Student: The target is a plasmid stabilization protein from Pseudomonadota, with this sequence: MKIVFEPLARAEFIEAARWYAAEAGRIYAADFRNEVHRTLTMASEHPAMGTPANNNTRQLVVHRYPYSIVYRTASETLHVIAVAHHSRRPGYWVGRR

The starting minibinder is: SFEELLEKLRNSKEFKEFKKEMFEVFKKAAENGGRYTKELHKKHIEAIRKFKKELGEKIKGESNKDKIFRELFKDFPEEARKQ

This is the structural model for those sequences.
């Protein structure tokens, strides 16, 4: 399944990776990116595995990090709607299509 | 030598304590379905910042700080996954 980051989700992912690079060093940023990749692979292979969420999305936690991947599928494509920090209000992405 | 410094850091009280604190955070998050509470996130951040400061003092004056970080944490992702 093809994986596409929506613009705001891409911005959130980049911002999170940059934050870890600045605060904890490049090794943590690389580890964070790897765990996000593992989560996306799982969602792509098993799209129904994610917990149902607002606005016809599903989410999976990123192992060891305070983030969840919010996604939906359409036309053999996995759309990443948000890379959501756990401190954000649940469903804050509802206005994203 | 670089290798002697690296071995000393790997066996340091500071690095061992950092790993213990991080693995406790990872374990508690896993027990909560992988979700971080505000308290757990705070502990996560404080452990990282504390160790970065302590390590910075230990390697003050070293010219290869980035290499030290890379080699010191080389195995950490795999170690964390085993927890």
């Amino acid at each position: 399944m093809k994986i596409v980051f929506e613009p705001l989700a891409r911005a959130e992912f980049i911002e999170a990776a940059r934050w870890y690079a600045a605060e904890a060093g490049r090794i943590y940023a690389a580890d964070f990116r790897n765990e996000v990749h593992r989560t996306l692979t799982m969602a792509s292979e098993h799209p129904a595995m994610g917990t149902p969420a607002n606005n016809n999305t599903r989410q999976l936690v990123v192992h060891r990090y305070p983030y969840s991947i919010v996604y939906r599928t359409a036309s053999e494509t996995l759309h990443v709607i948000a890379v959501a920090h756990h401190s954000r209000r649940p469903g804050y992405w509802v206005g994203r299509r | 030598s670089f290798e002697e410094l690296l071995e000393k850091l790997r066996n340091s009280k500071e690095f061992k304590e950092f790993k213990k604190e991080m693995f406790e955070v990872f374990k508690k998050a896993a027990e909560n379905g992988g979700r971080y509470t505000k308290e757990l996130h705070k502990k996560h951040i404080e452990a990282i910042r504390k160790f970065k400061k302590e390590l910075g003092e230990k390697i003050k004056g070293e010219s290869n700080k980035d290499k030290i970080f890379r080699e010191l944490f080389k195995d950490f992702p795999e170690e964390a996954r085993k927890q």

All structures here are predicted, and the effect of each mutation is inferred from those predictions rather than measured.

The first trial is His41Trp/Arg70Gln. The binder's His41, in helix 3, rests against the target's His85, while its Arg70, in helix 4, has no steady partner. What happens?

Tutor: Predicted affinity is higher, so this becomes the reference, the design that further mutations are made on and compared with. Trp41 touches target Pro66 as well as His85, Gln70 grazes target Arg26 and Ile27, and the binder's His44 now packs against target Tyr20 and hydrogen bonds to it. The larger ring may cover more surface, but this trial cannot divide the credit.

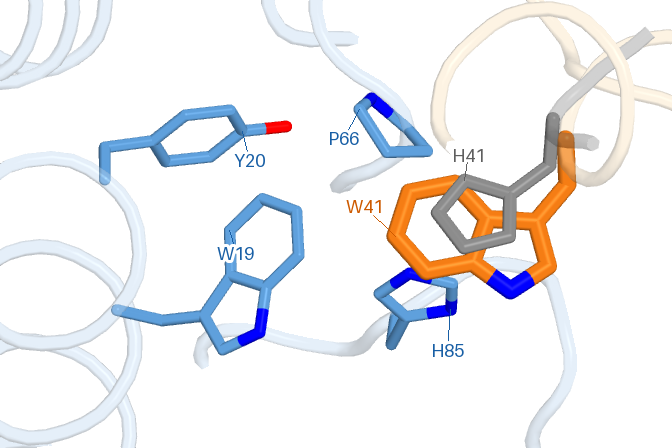
His41Trp with target Trp19, Tyr20, Pro66 and His85, showing the old side chain in gray, the new one in orange and target residues in blue. Dashes in these pictures mark polar contacts in a single prediction; only those that persist from model to model count as bonds in the text.

Student: Ala80, in the binder's helix 4, lies against target Arg64. What does Ala80Asp do?

Tutor: The calculation disfavors it, and alanine stays. Asp80 keeps the contact and adds a salt bridge to that arginine. Perhaps the pairing does not repay the cost of stripping water from a carboxylate.

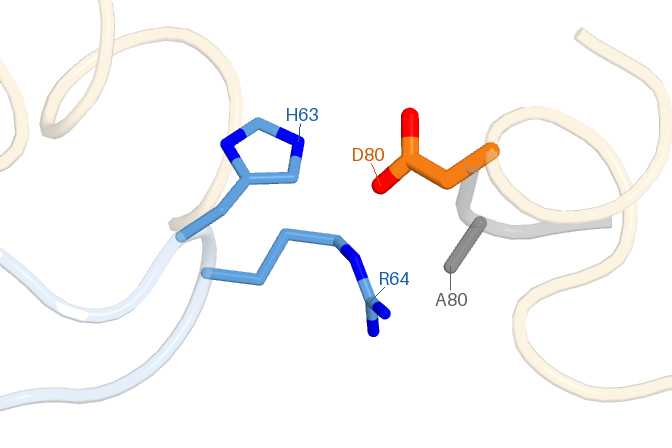
Ala80Asp beside target His63 and Arg64, with the old binder laid onto the new pose.

Student: In the same helix, Phe73 only brushes target Ala24, Ile27 and Tyr28. How does Phe73Met fare?

Tutor: It is favored, and Met73 joins the reference. It brushes the same residues, so the contacts do not explain the gain. A flexible chain may simply fit here more easily than a rigid ring.

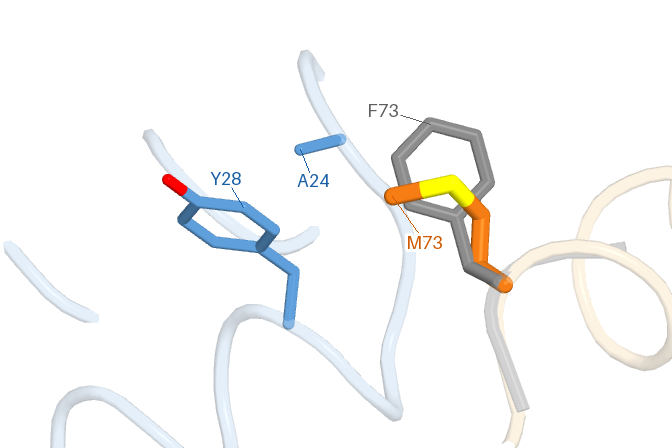
Phe73Met with target Ala24 and Tyr28.

Student: What about Ile48Ser/Arg81Glu? The binder's Ile48, in helix 3, sits on target Ala24. Its Arg81, in helix 4, forms a salt bridge with target Asp31 but lies near the like charge of target Arg64.

Tutor: Predicted affinity is far lower, and neither mutation is kept. The binder cannot be placed with confidence, so there are no new contacts to read. Losing a nonpolar contact could be responsible, as could putting a negative charge near the target's aspartate.

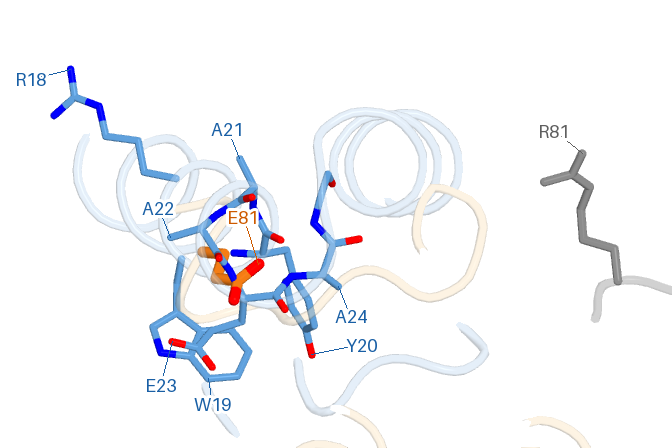
Arg81Glu, with the variant laid onto the earlier design's pose and target Arg18 through Gly25 drawn.

Student: Ile45, in the binder's helix 3, makes only light contact with target Trp19. What comes of Ile45Val?

Tutor: It is strongly disfavored, so isoleucine remains. Val45 does pack against the tryptophan, but the binder shifts, and its Gln70 loses both its contact with target Gly25 and its hydrogen bond to the backbone of target Arg26. Isoleucine's extra carbon may act as a spacer that keeps other contacts aligned.

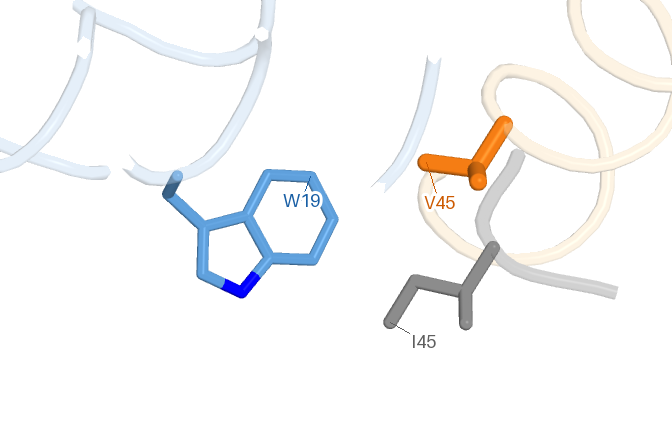
Ile45Val next to target Trp19.

Student: The binder's loop residue Tyr36 lies against target Arg64, Tyr65, Pro66 and His86. It hydrogen bonds to the backbone of Arg64, and its own backbone bonds to His86. What happens with Tyr36Asn?

Tutor: Predicted affinity falls sharply, and the reference is unchanged. No reliable arrangement of the complex emerges. Asparagine can form hydrogen bonds, but it is probably too short and polar to replace a ring spread across this patch.

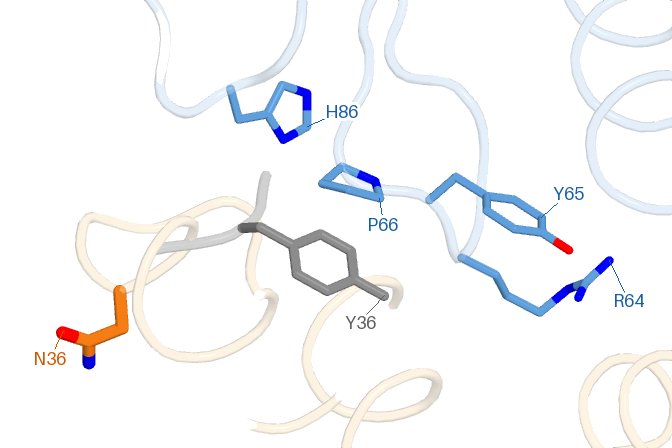
Tyr36Asn with target Arg64, Tyr65, Pro66 and His86, the variant laid onto the earlier design's pose.

Student: In the reference, binder Gln70 touches target Gly25 and hydrogen bonds to the backbone of Arg26 and Ile27. How does Gln70Ser compare?

Tutor: Its predicted affinity is lower, so glutamine stays. Ser70 just grazes target Ile27, and binder Ala80 loses contact with target Arg64. Serine likely lacks the reach to bond with the backbone at the start of this target helix.

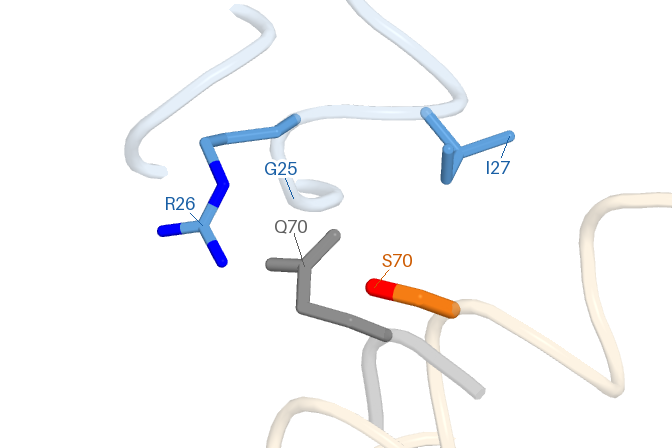
Gln70Ser with target Gly25, Arg26 and Ile27.

Student: Tyr36Gln/His44Tyr changes both the binder tyrosine that covers the target's loop around Pro66 and the helix 3 histidine that packs and hydrogen bonds with target Tyr20. What is the result?

Tutor: The calculation strongly disfavors the pair, which is dropped. The binder's position is too uncertain to assign contacts. Given Tyr36Asn, losing the ring at position 36 could be enough, so His44Tyr cannot be judged separately.

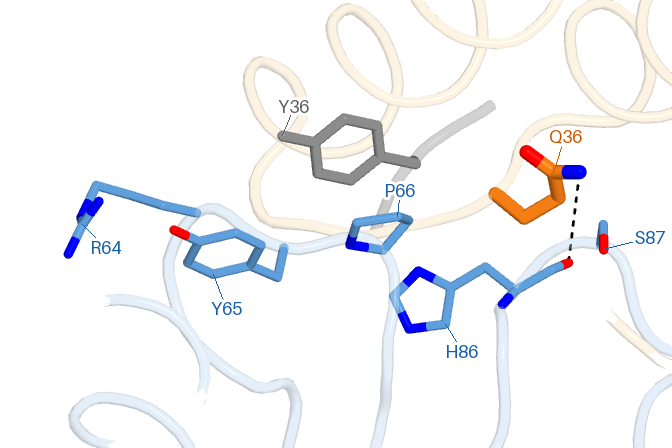
Tyr36Gln with target Arg64, Tyr65, Pro66, His86 and Ser87.

Student: Phe26, in the binder's helix 2, leans on target Arg64. What about Phe26Lys?

Tutor: Predicted affinity is much lower, and phenylalanine is retained. There is no trustworthy pose to inspect. An aromatic face generally suits arginine, whereas lysine would bring a like charge near it and might also disturb the binder's own packing.

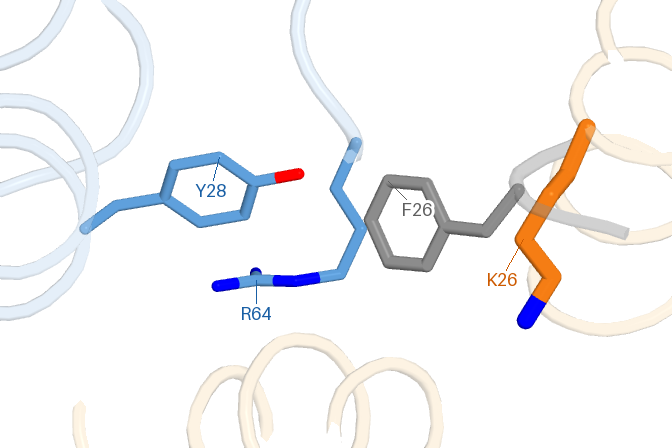
Phe26Lys with target Tyr28 and Arg64.

Student: Gln70Arg puts the starting residue back where the binder's glutamine bonds to the backbone of target Arg26 and Ile27. How does it do?

Tutor: It is heavily disfavored, so Gln70 stays. Arg70 makes only glancing contact with target Ile27, and the backbone bonds are gone. This isolates one mutation from the first trial and shows that glutamine matters in the present reference. Taken with serine, it suggests a need for a neutral hydrogen bonding group at a particular distance.

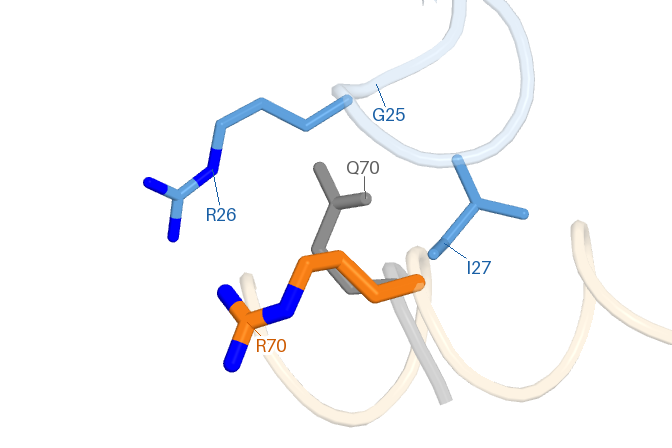
Gln70Arg beside target Gly25, Arg26 and Ile27.

Student: And Phe26Tyr/Arg81Leu? Binder Phe26 contacts target Arg64, and binder Arg81 sits near that same arginine while pairing with target Asp31.

Tutor: Predicted affinity drops a long way, and both mutations are discarded. Tyr26 and Leu81 both touch target Arg64, and Tyr26 hydrogen bonds to target Tyr28. Binder Pro77 also reaches that tyrosine, but the salt bridge is gone, as is binder Ala80's contact with Arg64. The lost charge pair or a poorly accommodated hydroxyl might outweigh the additions.

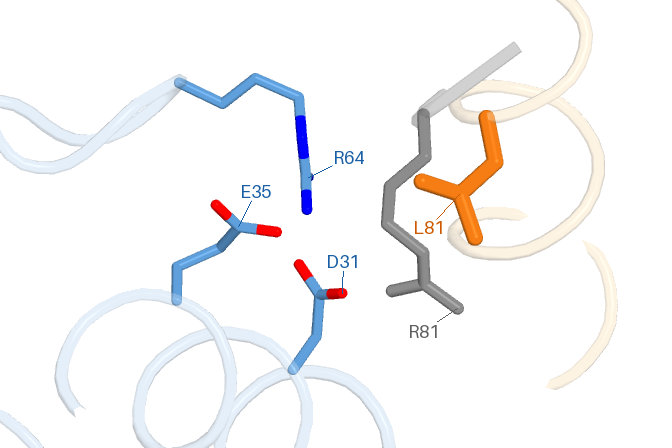
Arg81Leu with target Asp31, Glu35 and Arg64.

Student: Pro77, in the binder's helix 4, touches target Ile27 and Asp31. What does Pro77Leu do?

Tutor: Predicted affinity is far higher, and Leu77 enters the reference. It keeps both contacts and adds target Tyr28, while binder Gln70 now packs against target Ile27. Leucine probably fills this largely nonpolar patch better. It also supplies the backbone NH that proline lacks, which may steady the helix.

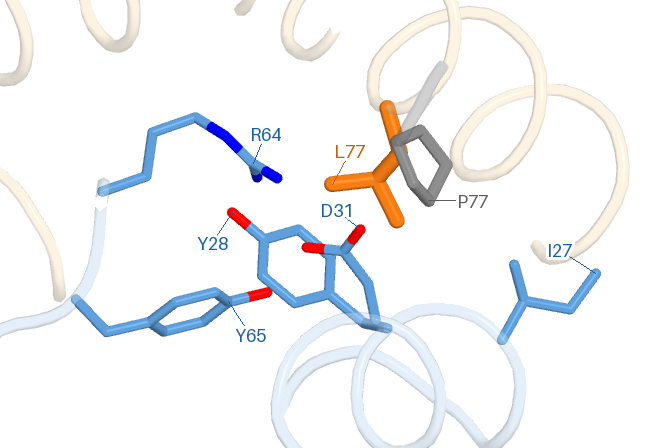
Pro77Leu with target Ile27, Tyr28, Asp31, Arg64 and Tyr65.

Student: Arg49, in the binder's helix 3, forms a salt bridge with target Glu23. How does Arg49Ile come out?

Tutor: About level, so the reference keeps arginine. Ile49 packs against target Trp19 instead. Binder His44 gains contact with target Pro66, and binder Ile48 and Lys52 with target Glu23, though Lys52 loses its bond to that residue's backbone. The new packing may offset the lost polar contacts, or the salt bridge may contribute little.

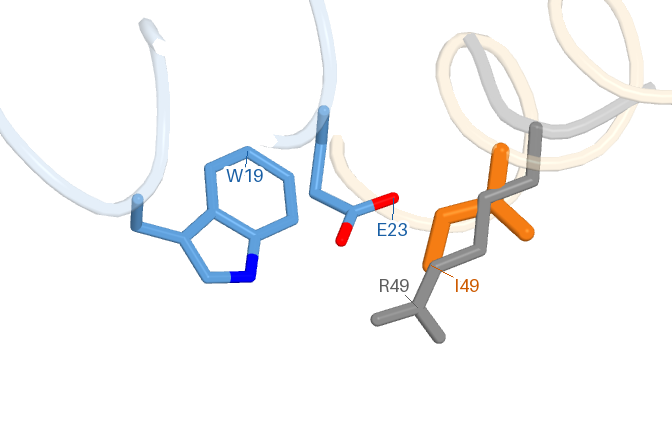
Arg49Ile with target Trp19 and Glu23.

Student: Binder Leu77 rests on target Ile27, Tyr28 and Asp31. What happens with Leu77Tyr?

Tutor: The calculation disfavors it by a wide margin, and leucine stays. Tyr77 touches the same residues, so the contacts offer no explanation. Possibly the long, rigid ring with its polar tip fits the space less well.

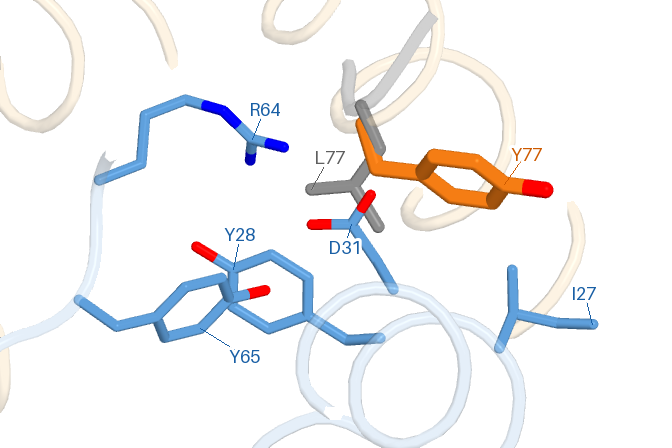
Leu77Tyr among target Ile27, Tyr28, Asp31, Arg64 and Tyr65.

Student: What of Tyr36Leu, where the binder's ring covers target Arg64, Tyr65, Pro66 and His86?

Tutor: Predicted affinity is lower, so Tyr36 is kept. Leu36 retains the backbone bond to target His86, but packs only against Pro66 and has no hydroxyl for the Arg64 backbone. The penalty is milder than with asparagine, although the reference differs, which suggests that nonpolar bulk does part of tyrosine's job.

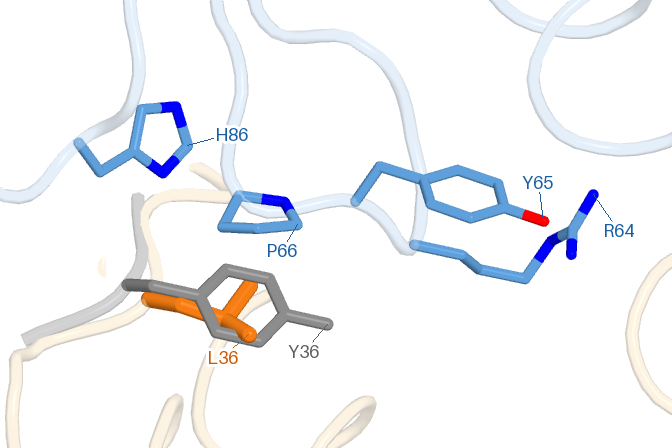
Tyr36Leu with target Arg64, Tyr65, Pro66 and His86.

Student: Binder Ile48 sits on target Ala24. How does Ile48Phe fare?

Tutor: Predicted affinity is essentially unchanged, and isoleucine remains. Phe48 reaches target Tyr28 as well as Ala24, while binder Lys52 loses its bond to the backbone of target Ala22. There seems to be room for a larger nonpolar group, but no net benefit.

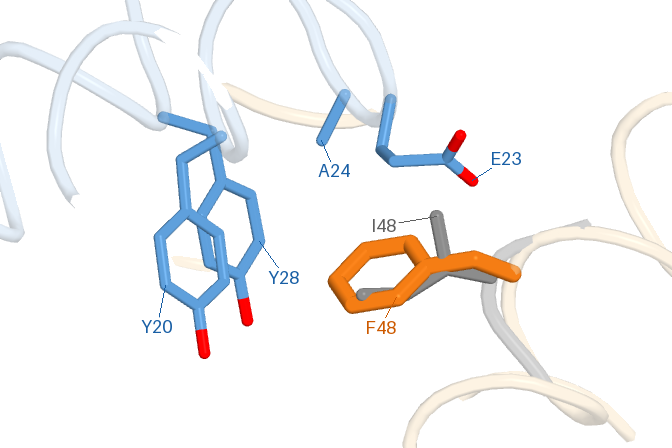
Ile48Phe with target Tyr20, Glu23, Ala24 and Tyr28.

Student: Binder Trp41 now contacts target Trp19, Pro66 and His85. What about Trp41Phe?

Tutor: The calculation has no clear preference, so tryptophan stays. Phe41 meets the same partners, suggesting that a six-membered aromatic ring covers this site adequately.

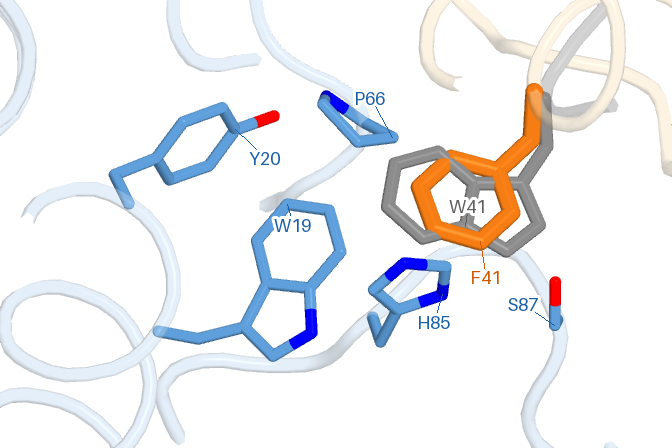
Trp41Phe with target Trp19, Tyr20, Pro66, His85 and Ser87.

Student: The binder's loop residue Gly34 skims target Val61, Tyr65 and His86, and its Arg49 pairs with target Glu23. What does Gly34Tyr/Arg49Lys do?

Tutor: It is disfavored and not carried forward. Tyr34 packs against target Val61 and His63, and binder Ile48 reaches target Tyr28. However, Lys49 hardly meets target Glu23, and binder Lys52 loses its bond to that residue's backbone. Since position 49 tolerated isoleucine, the loop may miss glycine's flexibility, but neither mutation is tested alone.

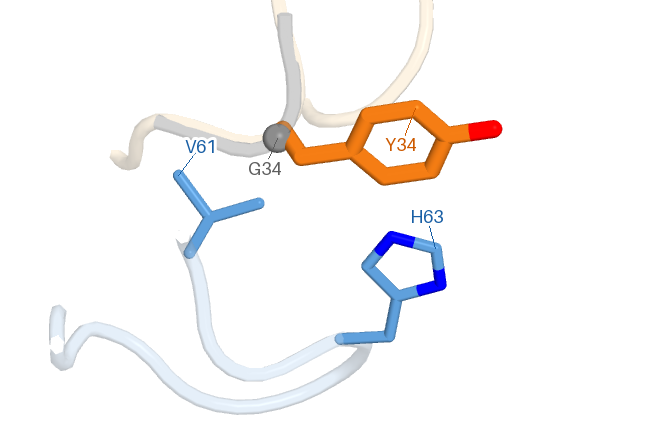
Gly34Tyr with target Val61 and His63.

Student: Which design is best overall?

Tutor: The one carrying His41Trp/Arg70Gln/Phe73Met/Pro77Leu. Its predicted affinity is far higher than that of the start, and its interface is modelled with confidence. Its sequence is: SFEELLEKLRNSKEFKEFKKEMFEVFKKAAENGGRYTKELWKKHIEAIRKFKKELGEKIKGESNKDKIFQELMKDFLEEARKQ

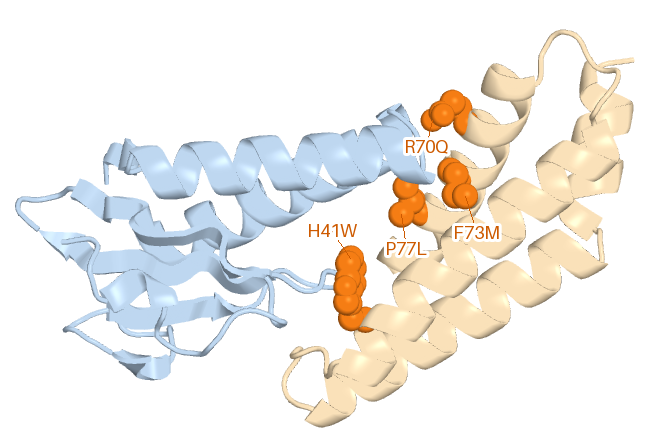
The whole final complex, with the target in pale blue, the binder in pale orange and the side chains that differ from the start as orange spheres.

Student: So what does this target want from a binder?

Tutor: The predictions favor aromatic side chains against the target's loops: binder Phe26 on Arg64, binder Tyr36 across Arg64 to Pro66 and His86, and tryptophan or phenylalanine at binder position 41 by Pro66 and His85.

Along the target's helices, they favor nonpolar residues of suitable size: binder Ile45 on Trp19, isoleucine or phenylalanine at binder position 48 on Ala24, and binder Met73 and Leu77 around Tyr28. Binder Gln70 supplies hydrogen bonds to the backbone of target Arg26 and Ile27. The binder's Arg49 salt bridge appears replaceable, while its Arg81 may be worth keeping for target Asp31, though it changes only alongside other mutations.

On the binder, the predictions argue against lysine at 26, aspartate at 80, losing the ring at 36, shortening 45 to valine, serine or arginine at 70, and proline or tyrosine at 77. They tend to favor a close fit and bonds to the target's backbone over simply adding charge or bulk.